The starting design is an antibody Fv modelled against an HTH arsR-type domain-containing protein. Every structure and binding outcome described here is computed rather than measured.

Target sequence: MVQYSALDATFAALADPTRRGILRRLGEGACSISDLAELFEMTLTGIKKHVGLLEDAGMVVTEKRGRVRYCMLGTNSLEREVAWIRDYQLSLEGRLNRLDEFLNRTEGTS

Starting design: VH: QVQLVQSGAEVKKPGSSVKVSCKASGYTKRQGESSWVRQAPGQGLEYLGYIAQGDGEANYNEKFKGRVTITADKSTSTAYMELSSLRSEDTAVYYCARLVMTKDLERILFVWGQGTMVTVSS VL: DVVMTQSPLSLPVTLGQPASISCRSSQSLLAIAGINLLNWFQQRPGQSPRRLIYKASNRDSGVPDRFSGSGSGTDFTLKISRVEAEDVGVYYCMQSVRFISTFGQGTKLEIK

Predicted complex (target, then binder):
Amino acid sequence: MVQYSALDATFAALADPTRRGILRRLGEGACSISDLAELFEMTLTGIKKHVGLLEDAGMVVTEKRGRVRYCMLGTNSLEREVAWIRDYQLSLEGRLNRLDEFLNRTEGTS
Amino acid sequence: QVQLVQSGAEVKKPGSSVKVSCKASGYTKRQGESSWVRQAPGQGLEYLGYIAQGDGEANYNEKFKGRVTITADKSTSTAYMELSSLRSEDTAVYYCARLVMTKDLERILFVWGQGTMVTVSS
Amino acid sequence: DVVMTQSPLSLPVTLGQPASISCRSSQSLLAIAGINLLNWFQQRPGQSPRRLIYKASNRDSGVPDRFSGSGSGTDFTLKISRVEAEDVGVYYCMQSVRFISTFGQGTKLEIK
């Protein structure tokens, strides 16, 4: 099973401000690859690399319409990634709460 | 900041054509598609179409297909809308609009031009 | 075509009171990834429109927090928690799910 590597691919895809910006733009609707290149002031090759990484992670899909290739948000859920972040936060909060309980108990019993 | 500045008001006869320009000024980077919307007096907003500037491909509302032509000149950051075979019902304010990405890549701005009044009268 | 239907079309409101505007679409505006491609615009008298809300519920930059959007699929609402004099104008919903956007008819908000 490659479940761990799928999580890594998603976080790697999101770890770039250009790719997050692309996702923000696609949240407004479909956008051609050429228009993304203009929007981000990148070469066509550069923007295709970013779109490819997002598509490989399932966050974006492309569709050809006439001679133009359009990019739009993909269908993959981010539930696994959100759950990972939430679990980390709850674990950190739990450790801080146990430390606080320990400190209060040791102050009261000394 | 991006401003969209449109060409001035026009008075046209039925059967003629009008071409409205929309120039981006100020910060002209990171601009996406140019859209055109009109508003007849006392009426609501009506979408005409847009041009994807990177590939020069325009997409039109079917209601206007055959009469509207949307073009762009990337070197001057200017988009154009031409409406032909004008009728009195085409009397309206014509707006351009554009999506603009902020420099930090964190926000998308929806920027409107000031509008261009086109009056069609015999 | 995606038909957008607003109600009410005329909305007189007492200053300081809440206002609510409904927008319904003939097709779902739920895009890929579960995002609703629904915008709200405000047009003050004599001015160009200004976007208030995008993706059904996100306030655009500089929009006061008394404005909020909600809804999903085909049924959407714009709320103003406390109407101020500067809120007078016409409010439009717009879908951007299809390549050609369509607007609702507009809701004229007035202080009574």

Residues are numbered sequentially along each chain. The heavy chain lies against the target's helices, where heavy-chain R30, E33 and K74 form salt bridges with target E41, R25 and E38, respectively. CDR-H2 hydrogen-bonds to target D35, and CDR-H3 covers target R24, R25 and F40. CDR-L1 rests against target L73 and the following loop, light-chain R51 pairs with target E28, and light-chain F99 sits among target A30, R65 and Y70.

## Variant 1

Heavy-chain L105G + light-chain R98G is predicted to be advantageous and becomes the best design so far. In CDR-H3, glycine gives up leucine's packing against target P17 and F40 but keeps the backbone hydrogen bond to target R24. Position 98 in CDR-L3 has no steady target contact before or after. Glycine may let the loops settle differently, but neither mutation can be credited alone.

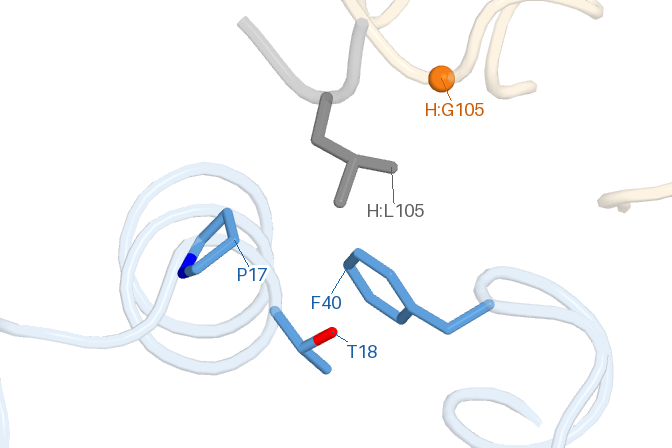
Heavy-chain L105G, with the old side chain in gray, the new in orange, and target P17, T18 and F40 in blue. Dashes in these pictures mark polar contacts in a single prediction; a bond that most other predictions lack is treated as absent in the text.

## Variant 2

Heavy-chain L99P + light-chain A31Q is predicted to be severely damaging and is discarded. The original CDR-H3 leucine contacts target E28, and the CDR-L1 alanine contacts target L73. The variant cannot be placed reliably on the target, so loop distortion by proline and crowding by glutamine remain conjectures.

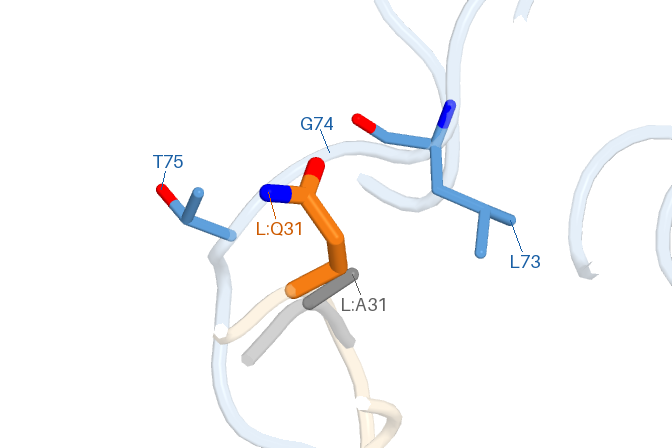
Light-chain A31Q beside target L73, G74 and T75.

## Variant 3

With light-chain K55S, predicted affinity increases, and the mutation is carried forward. The CDR-L2 lysine lies against target G27, which serine only grazes. The contacts do not explain the gain, although removing a positive charge near target R24 may help.

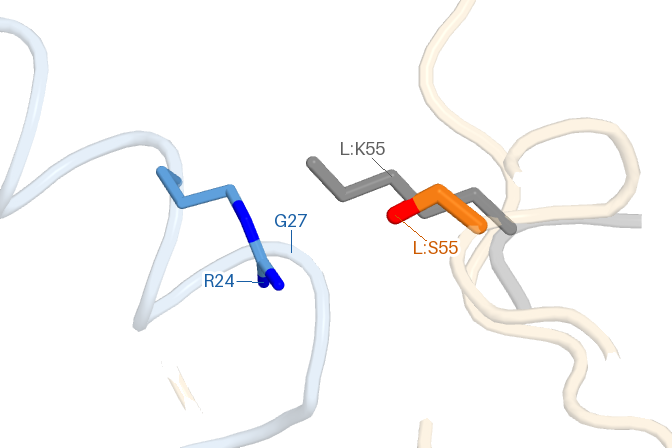
Light-chain K55S with target R24 and G27.

## Variant 4

Heavy-chain E57Q + light-chain S96N is predicted to be neutral and is not retained. The CDR-H2 glutamine stays against target V68 and adds hydrogen bonds to target Y70 and the R65 backbone. The CDR-L3 asparagine preserves a bond to the target E28 backbone and adds packing against E28 and G29. The cost of desolvating these polar groups may cancel the new interactions.

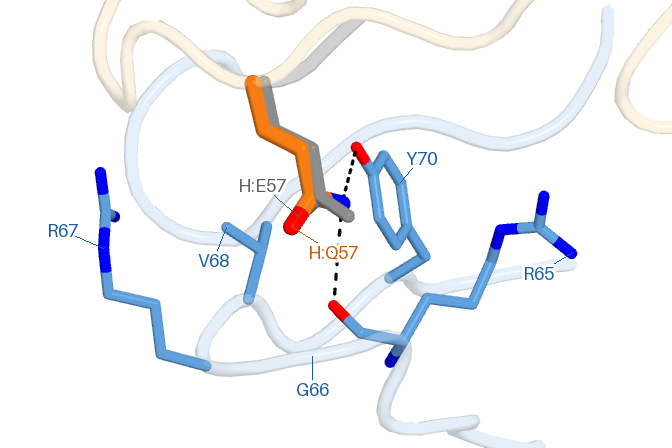
Heavy-chain E57Q near target R65, V68 and Y70.

## Variant 5

Light-chain F99V is predicted to destabilize the complex, so phenylalanine stays. Its ring extends from CDR-L3 across target A30, E63, R65, Y70 and M72, whereas valine reaches only R65. This patch appears to need a broad side chain, and hydrophobicity alone seems insufficient.

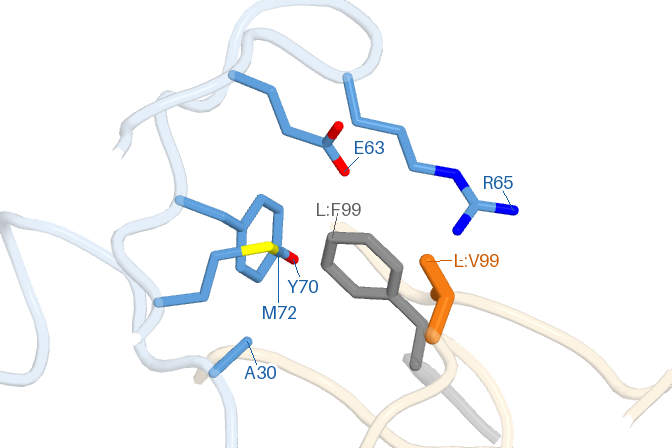
Light-chain F99V among target A30, E63, R65, Y70 and M72.

## Variant 6

For heavy-chain A52S + light-chain A31V, predicted affinity decreases, and both are dropped. In CDR-H2, serine trades alanine's packing against target Y70 for hydrogen bonds to target S32 and D35. In CDR-L1, valine still contacts target L73. Either the polar exchange or valine's extra bulk could be responsible.

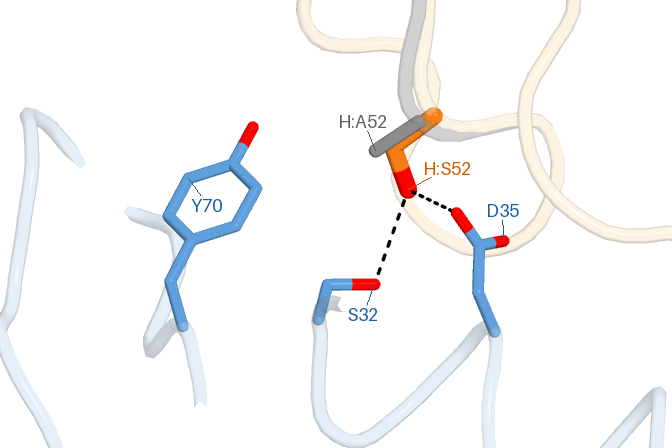
Heavy-chain A52S with target S32, D35 and Y70.

## Variant 7

Heavy-chain Q53T is predicted to be tolerated, without a gain, and is not kept. Both residues bond to target D35 through the CDR-H2 backbone, which probably explains why the side chain matters little.

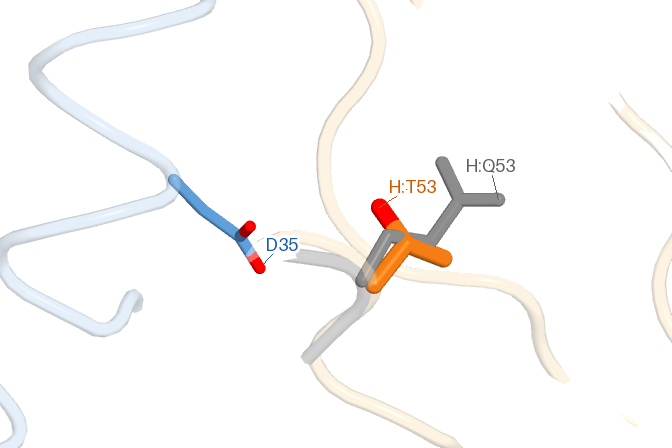
Heavy-chain Q53T beside target D35.

## Variant 8

Heavy-chain R30Y + light-chain F99D is predicted to be strongly deleterious and is rejected. No dependable binding geometry emerges. Tyrosine in CDR-H1 cannot reproduce arginine's salt bridge to target E41, while aspartate replaces the CDR-L3 ring with a negative charge near target E63. Either could be costly.

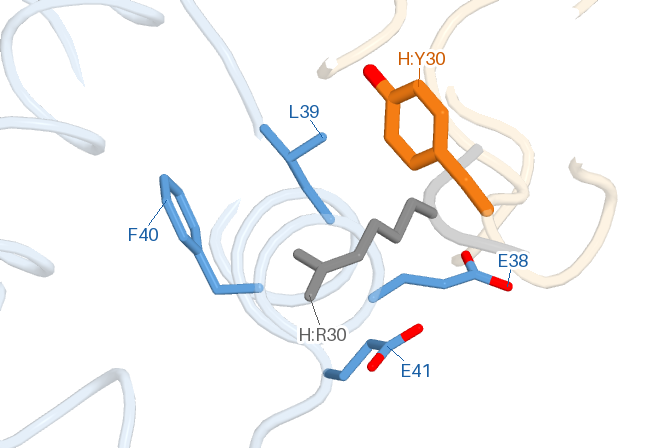
Heavy-chain R30Y near target E38, L39, F40 and E41.

## Variant 9

With heavy-chain Q31R + L99W, predicted affinity decreases sharply, and the best design so far stands. Position 31 in CDR-H1 remains at the fringe of target D35, E38 and L39. Tryptophan reaches target R25 as well as E28, but heavy-chain I108 loses contact with target R24, and heavy-chain R30 loses its bond to the target L39 backbone. The large ring may displace its neighbours, though the added charge could also contribute.

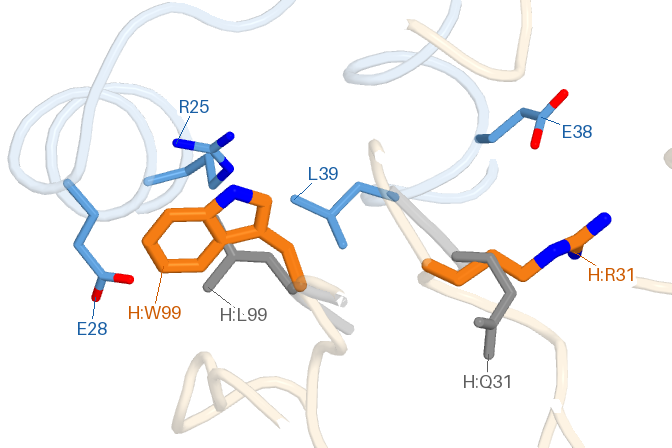
Heavy-chain Q31R + L99W with target R25, E28, E38 and L39.

## Variant 10

Heavy-chain Y27R + N59F is predicted to destabilize the complex greatly and is discarded. In CDR-H1, arginine loses tyrosine's faint contact with target E41. In CDR-H2, phenylalanine replaces hydrogen bonds to target R65 and Y70 with packing, and light-chain F99 loses contact with target E63. Removing a polar partner is a plausible cause, although the mutations are not separated.

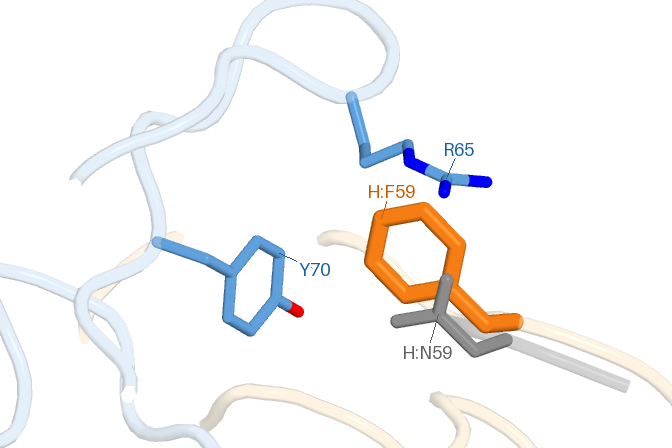
Heavy-chain N59F beside target R65 and Y70.

## Variant 11

Heavy-chain Q53P + light-chain I32F leaves predicted affinity essentially unchanged and is not adopted. The CDR-L1 phenylalanine newly reaches target L23 and L78, and light-chain A33 gains a backbone bond with target N76. Proline, which has no amide hydrogen, loses the bond to target D35, while heavy-chain contacts with target Y70 and L39 diminish. Gains and losses may offset each other.

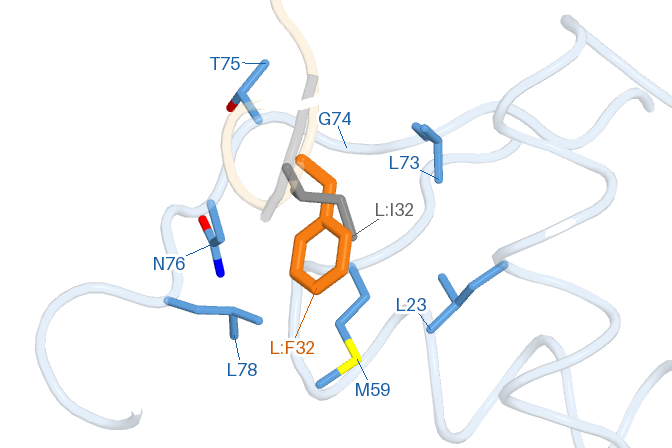
Light-chain I32F among target L23, M59, L73, N76 and L78.

## Variant 12

Heavy-chain Q31T + light-chain I32F is predicted to be beneficial and becomes the best design so far. Threonine, like glutamine, only brushes target E38 and L39. Phenylalanine keeps the contacts with target M59 and L73 and extends to L23 and L78, again accompanied by the bond from light-chain A33 to target N76. Fuller coverage of this hydrophobic patch is a plausible explanation, though this pair alone cannot establish it.

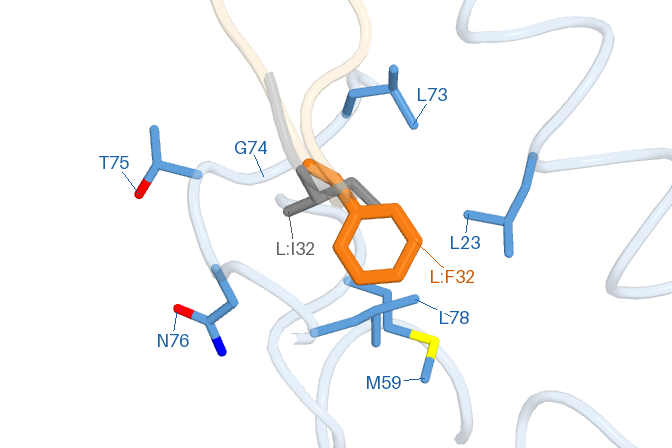
Light-chain I32F with target L23, M59, L73, G74, N76 and L78.

## Variant 13

Heavy-chain Q53P + G54S is predicted to be neutral and is set aside. Proline exchanges its backbone bond to target D35 for packing, and heavy-chain A52 loses contact with target Y70. The neighbouring serine keeps glycine's backbone bond to target D35, adds another hydrogen bond and lies against target S34, which may compensate.

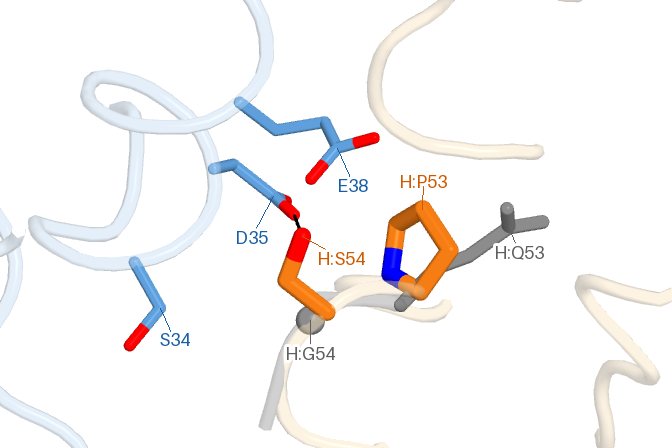
Heavy-chain Q53P + G54S near target S34, D35 and E38.

## Variant 14

Light-chain Y54N + F99W is predicted to be tolerated but brings no improvement and is not carried forward. Framework position 54 makes only marginal contact with target E28 in either form. Tryptophan covers the same target residues as phenylalanine, consistent with a patch that accepts either large aromatic ring.

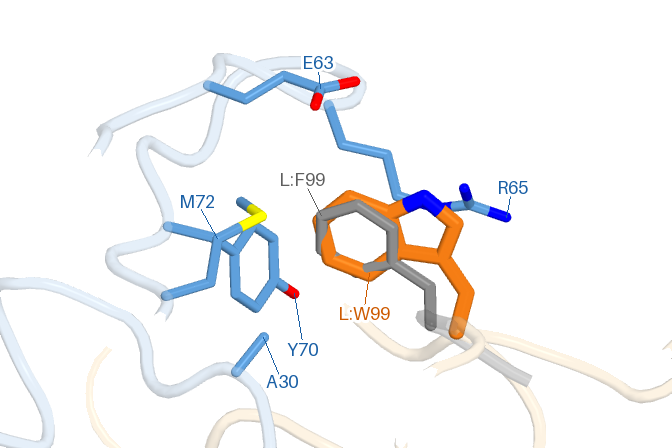
Light-chain F99W among target A30, E63, R65, Y70 and M72.

## Variant 15

The reversion light-chain F32I is predicted to be deleterious, so phenylalanine remains. Isoleucine regains target T75 but falls short of L23 and L78. The backbone bonds from light-chain A33 to target N76 and from heavy-chain G105 to target R24 also disappear. This single change isolates a predicted benefit of the ring, probably from its longer hydrophobic reach.

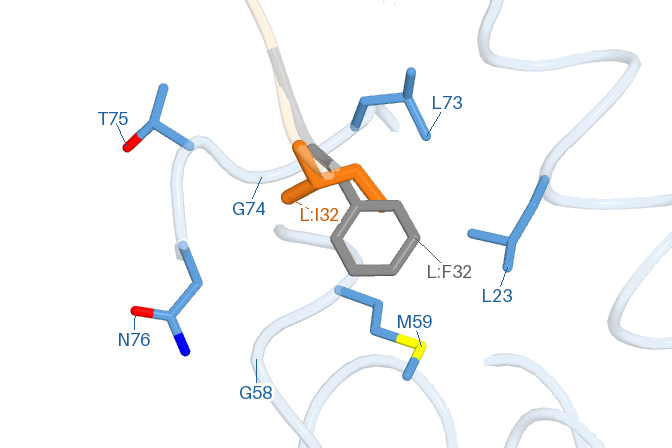
Light-chain F32I near target L23, M59, L73, T75 and N76.

## Variant 16

The reversion heavy-chain T31Q is predicted to be neutral, and threonine is left in place. Neither residue does more than skim target E38 and L39, which supports assigning the gain in variant 12 to light-chain I32F.

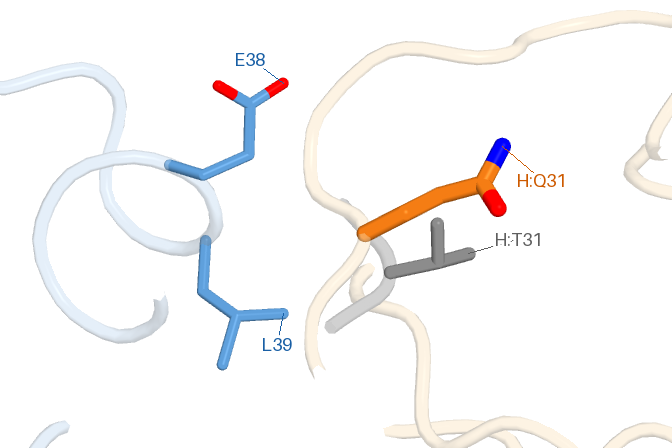
Heavy-chain T31Q beside target E38 and L39.

## The resulting design and the target's preferences

The best design overall is variant 12, which carries heavy-chain Q31T + L105G and light-chain I32F + K55S + R98G. It is predicted to bind far better than the starting design, although its modelled interface is only moderately certain.

Final design: VH: QVQLVQSGAEVKKPGSSVKVSCKASGYTKRTGESSWVRQAPGQGLEYLGYIAQGDGEANYNEKFKGRVTITADKSTSTAYMELSSLRSEDTAVYYCARLVMTKDGERILFVWGQGTMVTVSS VL: DVVMTQSPLSLPVTLGQPASISCRSSQSLLAFAGINLLNWFQQRPGQSPRRLIYSASNRDSGVPDRFSGSGSGTDFTLKISRVEAEDVGVYYCMQSVGFISTFGQGTKLEIK

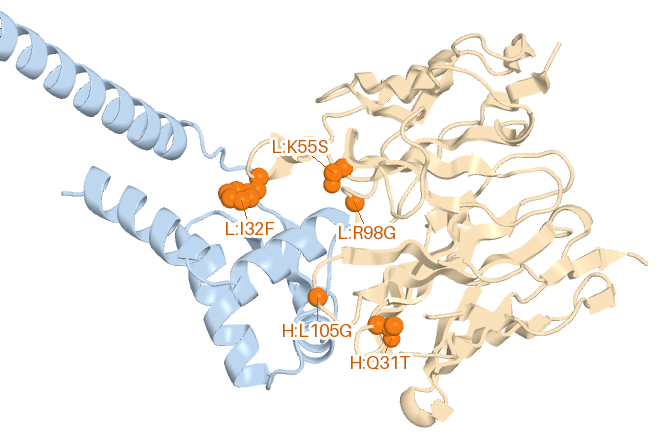
The final complex, with the target in pale blue, the binder in pale orange and side chains that differ from the start as orange spheres.

The predictions most clearly favor aromatic side chains at two light-chain positions. F32 covers the hydrophobic patch of target L23, M59, L73 and L78, and F99, or apparently tryptophan, spans the surface around target R65, Y70 and M72. Smaller aliphatic residues lower predicted affinity at both. At light-chain position 55, on the edge of the interface, serine is favored over lysine.

On the heavy chain, the predictions favor keeping a positive charge at position 30 opposite target E41, a hydrogen-bonding side chain at 59 for target R65 and Y70, and a moderately sized leucine at 99. Alanine at 52 and glycine at 105 also belong to the favored design, though all these preferences are inferred from paired mutations. Heavy-chain positions 31 and 53 accept either glutamine or threonine. The models argue against proline or tryptophan at heavy-chain 99, aromatic replacements for heavy-chain R30 and N59, and an acid at light-chain 99, again on evidence from pairs. Extra hydrogen bonds do not reliably raise predicted affinity, and the better-supported approach is to preserve the existing polar anchors while covering both packing sites with aromatic rings.